Researcher: The target is a bacterial STAS domain-containing protein, with this sequence: MKFEIDKQKDKTIFKLESKSLDHTIAADVKAELIFLQKEIDNQFIIDLKDVTKCDSSGLSVLLLSERMEREKNRKLILQNVNPNVMDLMKIARLDRVFNLK

The binder is a nanobody, starting from this sequence: EVQLLESGGGEVQPGGSLRLSCAASGFTFRRYNMSWYRQAPGKQREWVSTIYVSGVTKYAESVKGRFTISRDNAKNTLYLQMSSLRAEDTAVYYCAAKPYFTSPSDSEEYWGQGTLVTVKP

Folding the sequences together gives this model.
């Protein structure tokens, strides 16, 4: 698992630098997001540009991240979602749950 | 002034153990992801292990199950417990620090001077 966290004045961007968001890294990404989202107080963005593979474990991590922001009256934004991941979200009926950019 | 000072290196027989330490000062240690790297003579520096601010740990395949990275934020110290050492583990081991949050003006990595680990053939 590799990532970068770009903290700006009005937003924080978590850039996942992995080709996959799946059961092989989901627990690590979940632990990192739980820690990060407790530490920030601005708009949270997950950048999925490098992610071309995802499974149900990966989607569950994104759903937890969305719930954490929603409970804080913030909107999680997912950006640069690749077609394969978008297709999985649509099959799982989650494409309307996330704010996509 | 930022300082990373490695210690605990030395000579050891195959199968032996060593514990490396990296004492940090001059920055807010708990806000940095900490890593170990190593460089064998005549070879490129290679990543060994990272412990993130979150506590998540990662290891290179060549050391999984034999090395354990840890940190003590109260003592500003990074550790590497090395076990089942092999000749190919012989290298200078470096401590590195990278900020958890990056910004346009703050992407500095800090490096130690290294500590030599020699595993007798």
């Amino acid at each position: 698992m590799k990532f970068e966290i770009d903290k700006q004045k009005d937003k924080t961007i978590f850039k996942l630098e992995s080709k996959s968001l799946d059961h092989t890294i989901a627990a690590d990404v979940k632990a990192e997001l739980i820690f990060l989202q407790k530490e920030i107080d601005n708009q949270f963005i997950i950048d999925l540009k490098d992610v071309t593979k995802c499974d149900s474990s990966g989607l569950s991590v994104l759903l937890l991240s969305e719930r954490m922001e929603r409970e804080k009256n913030r909107k999680l934004i997912l950006q640069n979602v690749n077609p394969n991941v978008m297709d999985l979200m649509k099959i799982a009926r989650l494409d309307r749950v996330f704010n996509l950019k | 002034e930022v300082q990373l000072l490695e210690s605990g290196g030395g000579e050891v027989q195959p199968g032996g153990s060593l514990r490396l330490s990296c004492a940090a000062s001059g920055f807010t240690f708990r806000r940095y992801n900490m890593s170990w790297y190593r460089q064998a003579p005549g070879k490129q520096r290679e990543w060994v292990s990272t412990i993130y601010v979150s506590g998540v740990t990662k290891y290179a395949e060549s050391v999984k199950g034999r090395f354990t990275i840890s940190r003590d934020n109260a003592k500003n110290t990074l550790y590497l417990q090395m076990s089942s050492l092999r000749a190919e583990d012989t290298a200078v081991y470096y401590c590195a620090a990278k900020p958890y949050f990056t910004s346009p003006s703050d992407s500095e990595e800090y490096w130690g001077q290294g500590t030599l680990v020699t595993v007798k053939p």

Where does it sit on the target?

Modeller: The site spans the target's Met1, the strand from Lys2 to Lys7, and a helical face bearing Asp28, Ala31, Glu32, Phe35 and Leu36. The nanobody's CDR3 loop runs along the strand and reaches the helix, while CDR2 mostly meets the helix. Numbering is sequential along each chain, with no antibody scheme. All structures and binding effects here are computed, so experiments might show something different.

Researcher: The first candidate has asparagine in place of Lys58, isoleucine in place of Phe101 and threonine in place of Ser103. How does it fare?

Modeller: It is predicted to bind more tightly and becomes the parent sequence, on which further mutations are made. Position 58 trades a salt bridge with the target's Asp28 for packing against target Met1 and a hydrogen bond to its backbone. Ile101 still meets the target's Ile5, Lys7 and Leu36, but not Ile40. Thr103 grazes the strand, and framework Trp47 gains contact with target Lys2. This comparison cannot single out any one mutation.

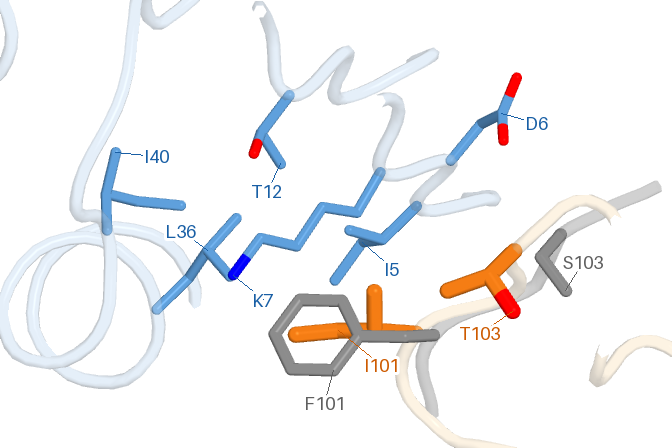
Isoleucine in place of Phe101 and threonine in place of Ser103, old side chains gray and new orange, with target Ile5, Lys7, Leu36 and Ile40 in blue. The close-ups each come from a single predicted structure, whose polar contacts are dashed; the text counts only contacts that most of the models share.

Researcher: What about serine in place of Thr102, in CDR3?

Modeller: Predicted binding is about the same, and threonine stays. Serine keeps the backbone-to-backbone hydrogen bonds with the target's Ile5 and Lys7 but loses an additional bond to Ile5, which therefore seems dispensable.

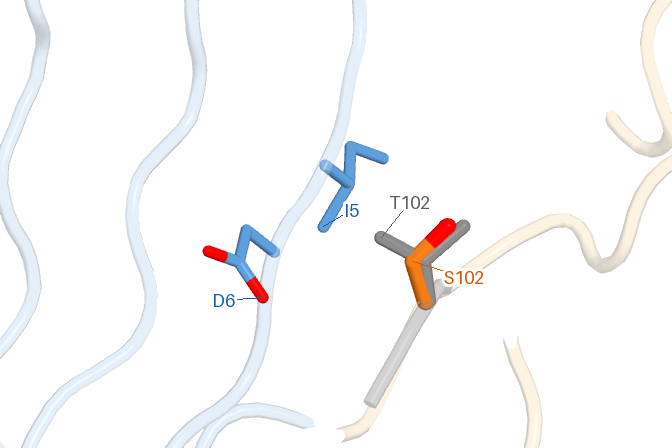
Serine in place of Thr102, beside target Ile5 and Asp6.

Researcher: And glutamate in place of Pro104?

Modeller: The predicted effect is neutral, so proline remains. It only brushes the target's Lys7, and glutamate finds no lasting contact, suggesting that this position contributes little.

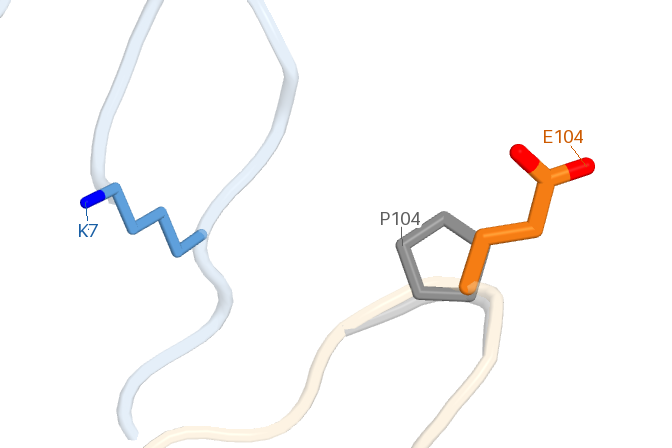
Glutamate in place of Pro104, with target Lys7.

Researcher: What happens with valine in place of Tyr52, tyrosine in place of Thr102 and alanine in place of Thr103?

Modeller: This candidate is predicted to bind far more weakly. In the parent sequence, Tyr52 lies against the target's Phe3, Thr102 pairs with the strand, and Thr103 skims it. The candidate has no reliable placement, so its contacts and each mutation's share are unknown.

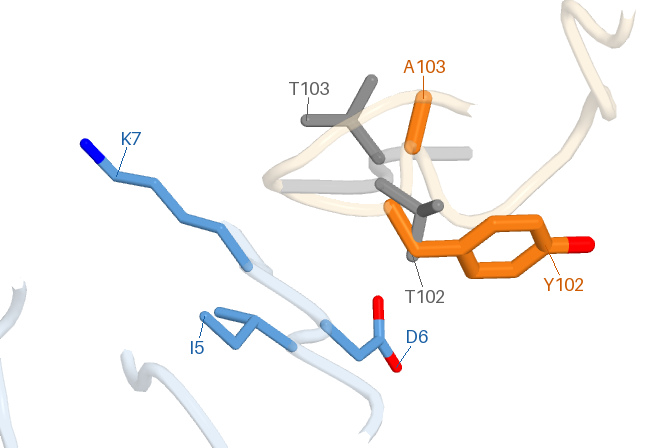
Tyrosine in place of Thr102 and alanine in place of Thr103, overlaid on the parent pose beside target Ile5, Asp6 and Lys7.

Researcher: And arginine in place of Tyr52, alone?

Modeller: The predicted effect is strongly negative, with no dependable bound structure. A flexible, charged side chain probably substitutes poorly for this CDR2 ring against the target's aromatic Phe3.

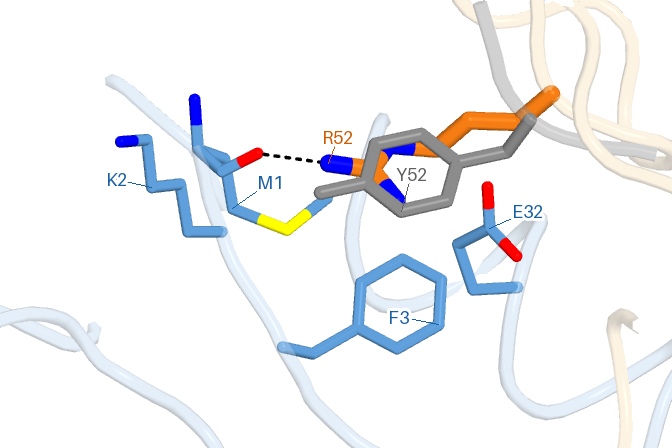
Arginine in place of Tyr52, with target Met1, Lys2, Phe3 and Glu32.

Researcher: What does proline in place of Ile101 do?

Modeller: The nanobody is predicted to bind much more weakly, and its position becomes uncertain. Isoleucine rests against the target's Ile5, Lys7 and Leu36. Proline restricts the backbone, so it may disturb both that packing and the strand pairing next door.

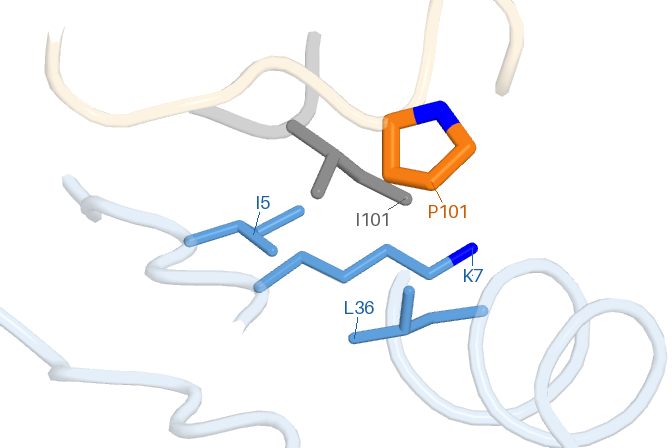
Proline in place of Ile101, with target Ile5, Lys7 and Leu36.

Researcher: How about tyrosine in place of Lys98, phenylalanine in place of Tyr100 and alanine in place of Thr102?

Modeller: Together they have a large negative predicted effect, and no trustworthy complex emerges. They remove the charge that pairs Lys98 with target Glu4, the Tyr100 hydroxyl that can bond to target Glu32, and the hydroxyl of Thr102. Any of these losses could matter.

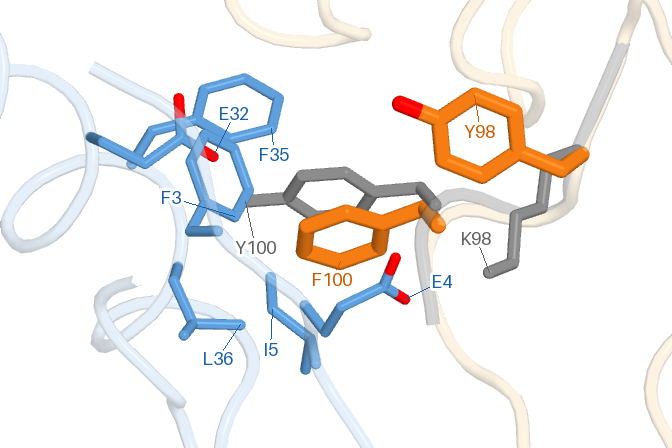
Phenylalanine in place of Tyr100 and tyrosine in place of Lys98, overlaid on the parent pose with target Phe3, Glu4, Glu32 and Phe35.

Researcher: Back in CDR2, what about arginine in place of Ser54?

Modeller: It is predicted to bind more tightly, and Arg54 joins the parent sequence. Serine hydrogen-bonds to the target's Glu32 and touches Phe35. Arginine lies along the target's Ala31, Glu32 and Phe35 and forms a salt bridge with Glu32. Its length and positive tip plausibly suit a helix that is both greasy and acidic. Meanwhile, packing against target Met1 passes from Asn58 to Val56.

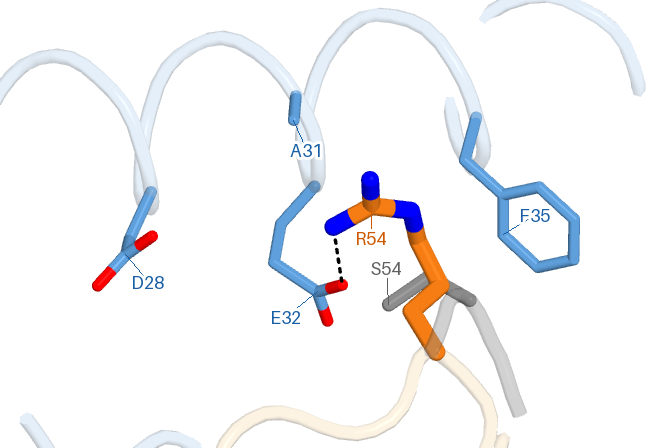
Arginine in place of Ser54, with target Asp28, Ala31, Glu32 and Phe35.

Researcher: What follows from valine in place of Tyr52, lysine in place of Arg54 and asparagine in place of Thr102?

Modeller: The predicted effect is strongly negative, and the candidate cannot be placed with confidence. Lysine preserves the charge at 54, but valine lacks the ring and hydroxyl that Tyr52 offers the target's Phe3. That is a possible cause, though the other mutations may contribute.

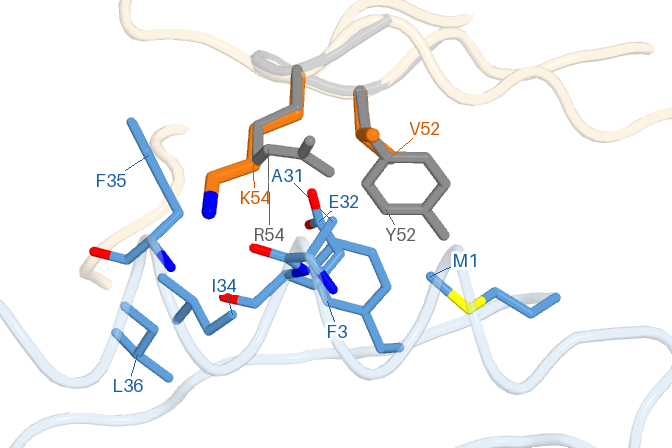
Lysine in place of Arg54 and valine in place of Tyr52, overlaid on the parent pose with target Phe3, Glu32 and Phe35.

Researcher: And arginine in place of Tyr52, asparagine in place of Val56 and valine in place of Thr102?

Modeller: This combination is predicted to bind far more weakly. Arg52 still touches target Phe3, but position 102 loses its strand hydrogen bonds, Lys98 loses target Glu4, and Tyr100 leaves target Phe3. New polar links form: Asn56, Arg54 and Arg31 of the binder reach the target's Glu32, Asp28 and Glu39, respectively. They apparently cannot replace the hold on the strand.

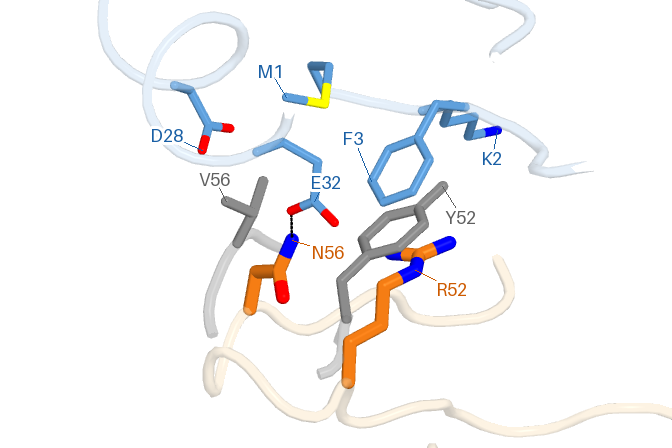
Arginine in place of Tyr52 and asparagine in place of Val56, with target Met1, Phe3, Asp28 and Glu32.

Researcher: What about tyrosine in place of Thr103?

Modeller: Its predicted effect is large and negative. Tyrosine makes fuller contact with the target's Lys7 than threonine does, so the contacts do not explain the loss.

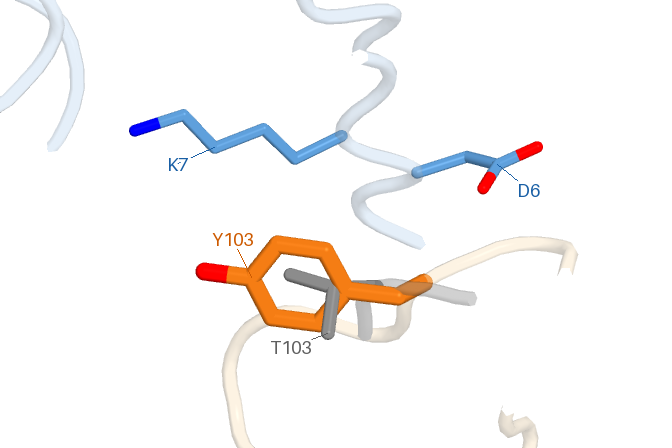
Tyrosine in place of Thr103, beside target Asp6 and Lys7.

Researcher: And histidine in place of Asn58?

Modeller: That candidate is predicted to bind more weakly. Histidine keeps the contact with the target's Lys2 and adds packing and a backbone hydrogen bond at target Met1, while Val56 loses its own contact there. The two binder positions may compete for Met1.

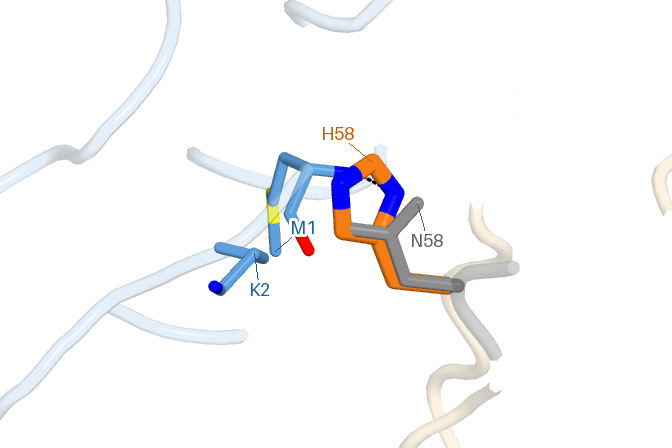
Histidine in place of Asn58, beside target Met1 and Lys2.

Researcher: What does phenylalanine in place of Ile101, restoring the starting residue, do?

Modeller: It is predicted to bind much more weakly. The ring keeps the target's Ile5, Lys7 and Leu36 and regains Ile40, so lost contacts are not the explanation. Isoleucine may simply fit better. This isolates its advantage in the present parent sequence and suggests it helped the first candidate.

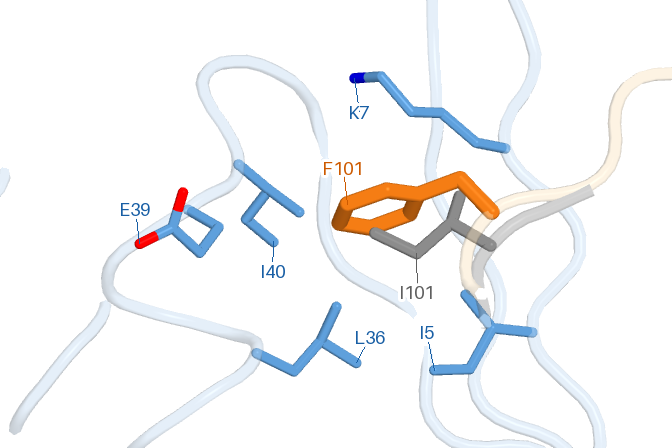
Phenylalanine in place of Ile101, with target Ile5, Lys7, Leu36 and Ile40.

Researcher: How about tyrosine in place of Val53, isoleucine in place of Arg54 and tyrosine in place of Thr103?

Modeller: The predicted effect is strongly negative, leaving no credible bound arrangement. Position 53 gains bulk beside target Phe35, and isoleucine cannot form a salt bridge with target Glu32. Since Tyr103 is already unfavorable alone, those two mutations cannot be judged.

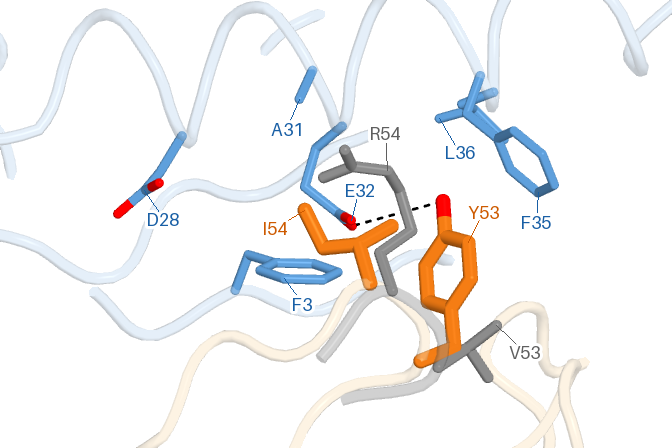
Isoleucine in place of Arg54 and tyrosine in place of Val53, with target Ala31, Glu32 and Phe35.

Researcher: And glutamate in place of Arg54, phenylalanine in place of Tyr100 and asparagine in place of Thr102?

Modeller: The candidate is predicted to bind far more weakly, and its placement is unresolved. Glutamate could repel the target's Glu32, while phenylalanine gives up a hydrogen bond to that same residue. Neither effect is separable from the mutation at strand-pairing position 102.

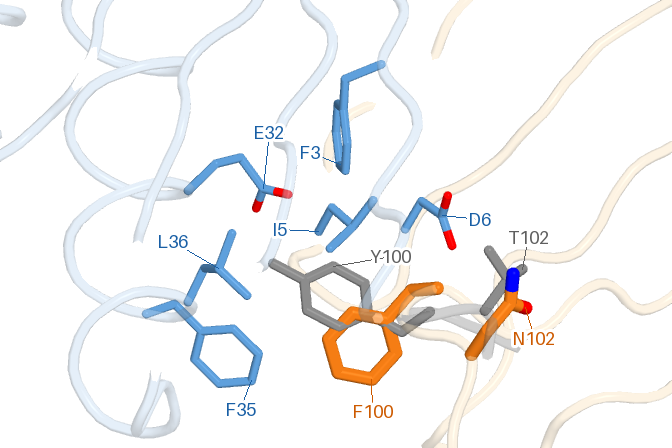
Phenylalanine in place of Tyr100 and asparagine in place of Thr102, overlaid on the parent pose with target Phe3, Ile5, Glu32 and Phe35.

Researcher: What about glutamine in place of Ile101?

Modeller: The predicted effect is sharply negative, with no reliable structure to inspect. A polar amide probably suits the target's hydrophobic Ile5 and Leu36 poorly. Given proline and phenylalanine, both shape and nonpolar character seem to matter here.

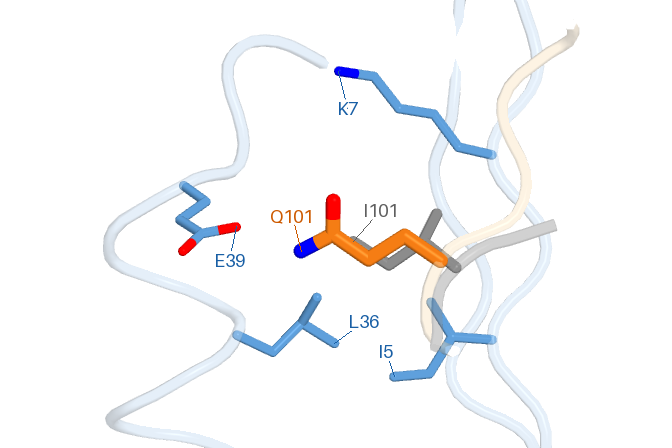
Glutamine in place of Ile101, overlaid on the parent pose with target Ile5, Lys7 and Leu36.

Researcher: And tyrosine in place of Val56?

Modeller: The predicted effect is positive, and Tyr56 enters the parent sequence. Valine touches only the target's Met1, whereas tyrosine also hydrogen-bonds to its backbone and reaches target Asp28. The longer, hydroxyl-tipped side chain seems to outweigh two losses: Asn58's packing against target Lys2 and Tyr100's hydrogen bond to target Glu32.

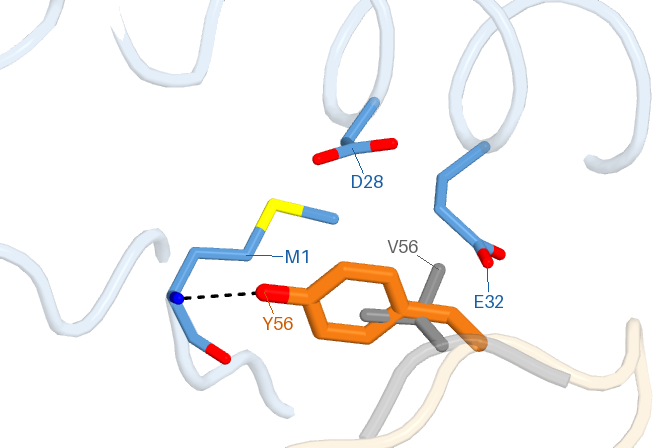
Tyrosine in place of Val56, with target Met1, Asp28 and Glu32.

Researcher: What does tyrosine in place of Asn58 do?

Modeller: Predicted binding is essentially unchanged, so asparagine stays. A hydrogen bond to the target's Met1 backbone gives way to packing against its Met1 and Lys2, apparently an even exchange.

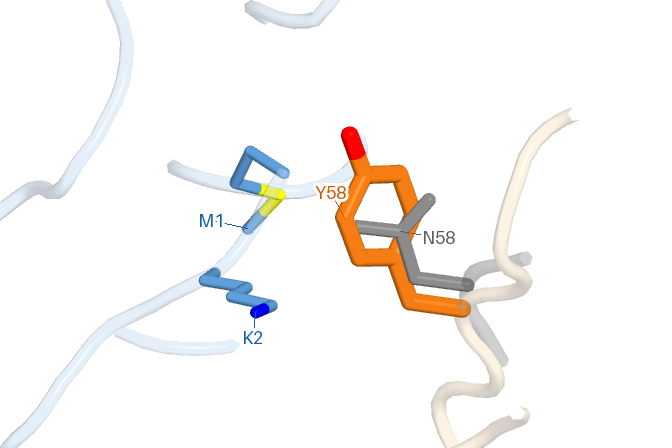
Tyrosine in place of Asn58, beside target Met1 and Lys2.

Researcher: And leucine in place of Arg54, lysine in place of Tyr56 and methionine in place of Asn58?

Modeller: This candidate is predicted to bind much more weakly, and it shifts on the target. Leu54 retains some helix packing without the salt bridge to target Glu32, and positions 56 and 58 lose their hydrogen bonds to target Met1. A new salt bridge from Lys56 to target Asp28 does not appear to compensate.

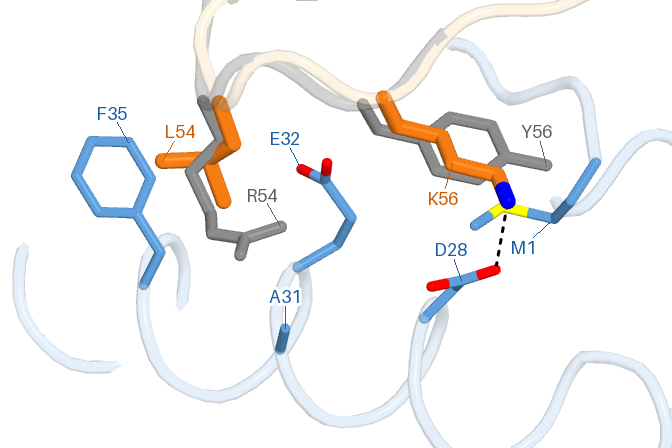
Leucine in place of Arg54 and lysine in place of Tyr56, with target Met1, Asp28, Glu32 and Phe35.

Researcher: Which design comes out best overall?

Modeller: The one carrying Arg54, Tyr56, Asn58, Ile101 and Thr103. It is predicted to bind far more tightly than the start, with a confidently modelled interface. Its sequence is: EVQLLESGGGEVQPGGSLRLSCAASGFTFRRYNMSWYRQAPGKQREWVSTIYVRGYTNYAESVKGRFTISRDNAKNTLYLQMSSLRAEDTAVYYCAAKPYITTPSDSEEYWGQGTLVTVKP

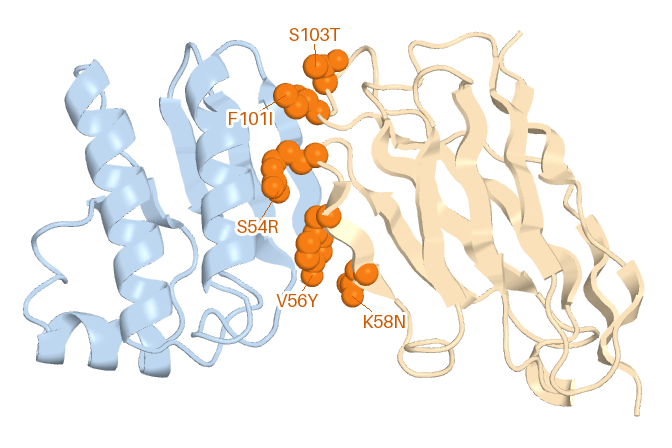
The whole final complex, with the target pale blue, the binder pale orange and side chains that differ from the start as orange spheres.

Researcher: What does this target want from a binder?

Modeller: Along the target's strand, the predictions favor backbone pairing through a small threonine or serine at 102, with isoleucine at 101 against target Ile5 and Lys7, and tyrosine at 52 against target Phe3. They also favor arginine at 54 for target Glu32, and tyrosine at 56 to span target Met1 and Asp28. Lys98 pairs with target Glu4, Val53 meets target Phe35, and Tyr100 bridges strand and helix, though none of these is varied alone. Position 104 tolerates glutamate, and 58 accepts asparagine or tyrosine.

The predictions argue against arginine at 52, histidine at 58, tyrosine at 103, and proline, glutamine or phenylalanine at 101. They also discourage trading hydrogen bonds to the target's backbone for new salt bridges, or assuming that a larger side chain helps just because it touches more.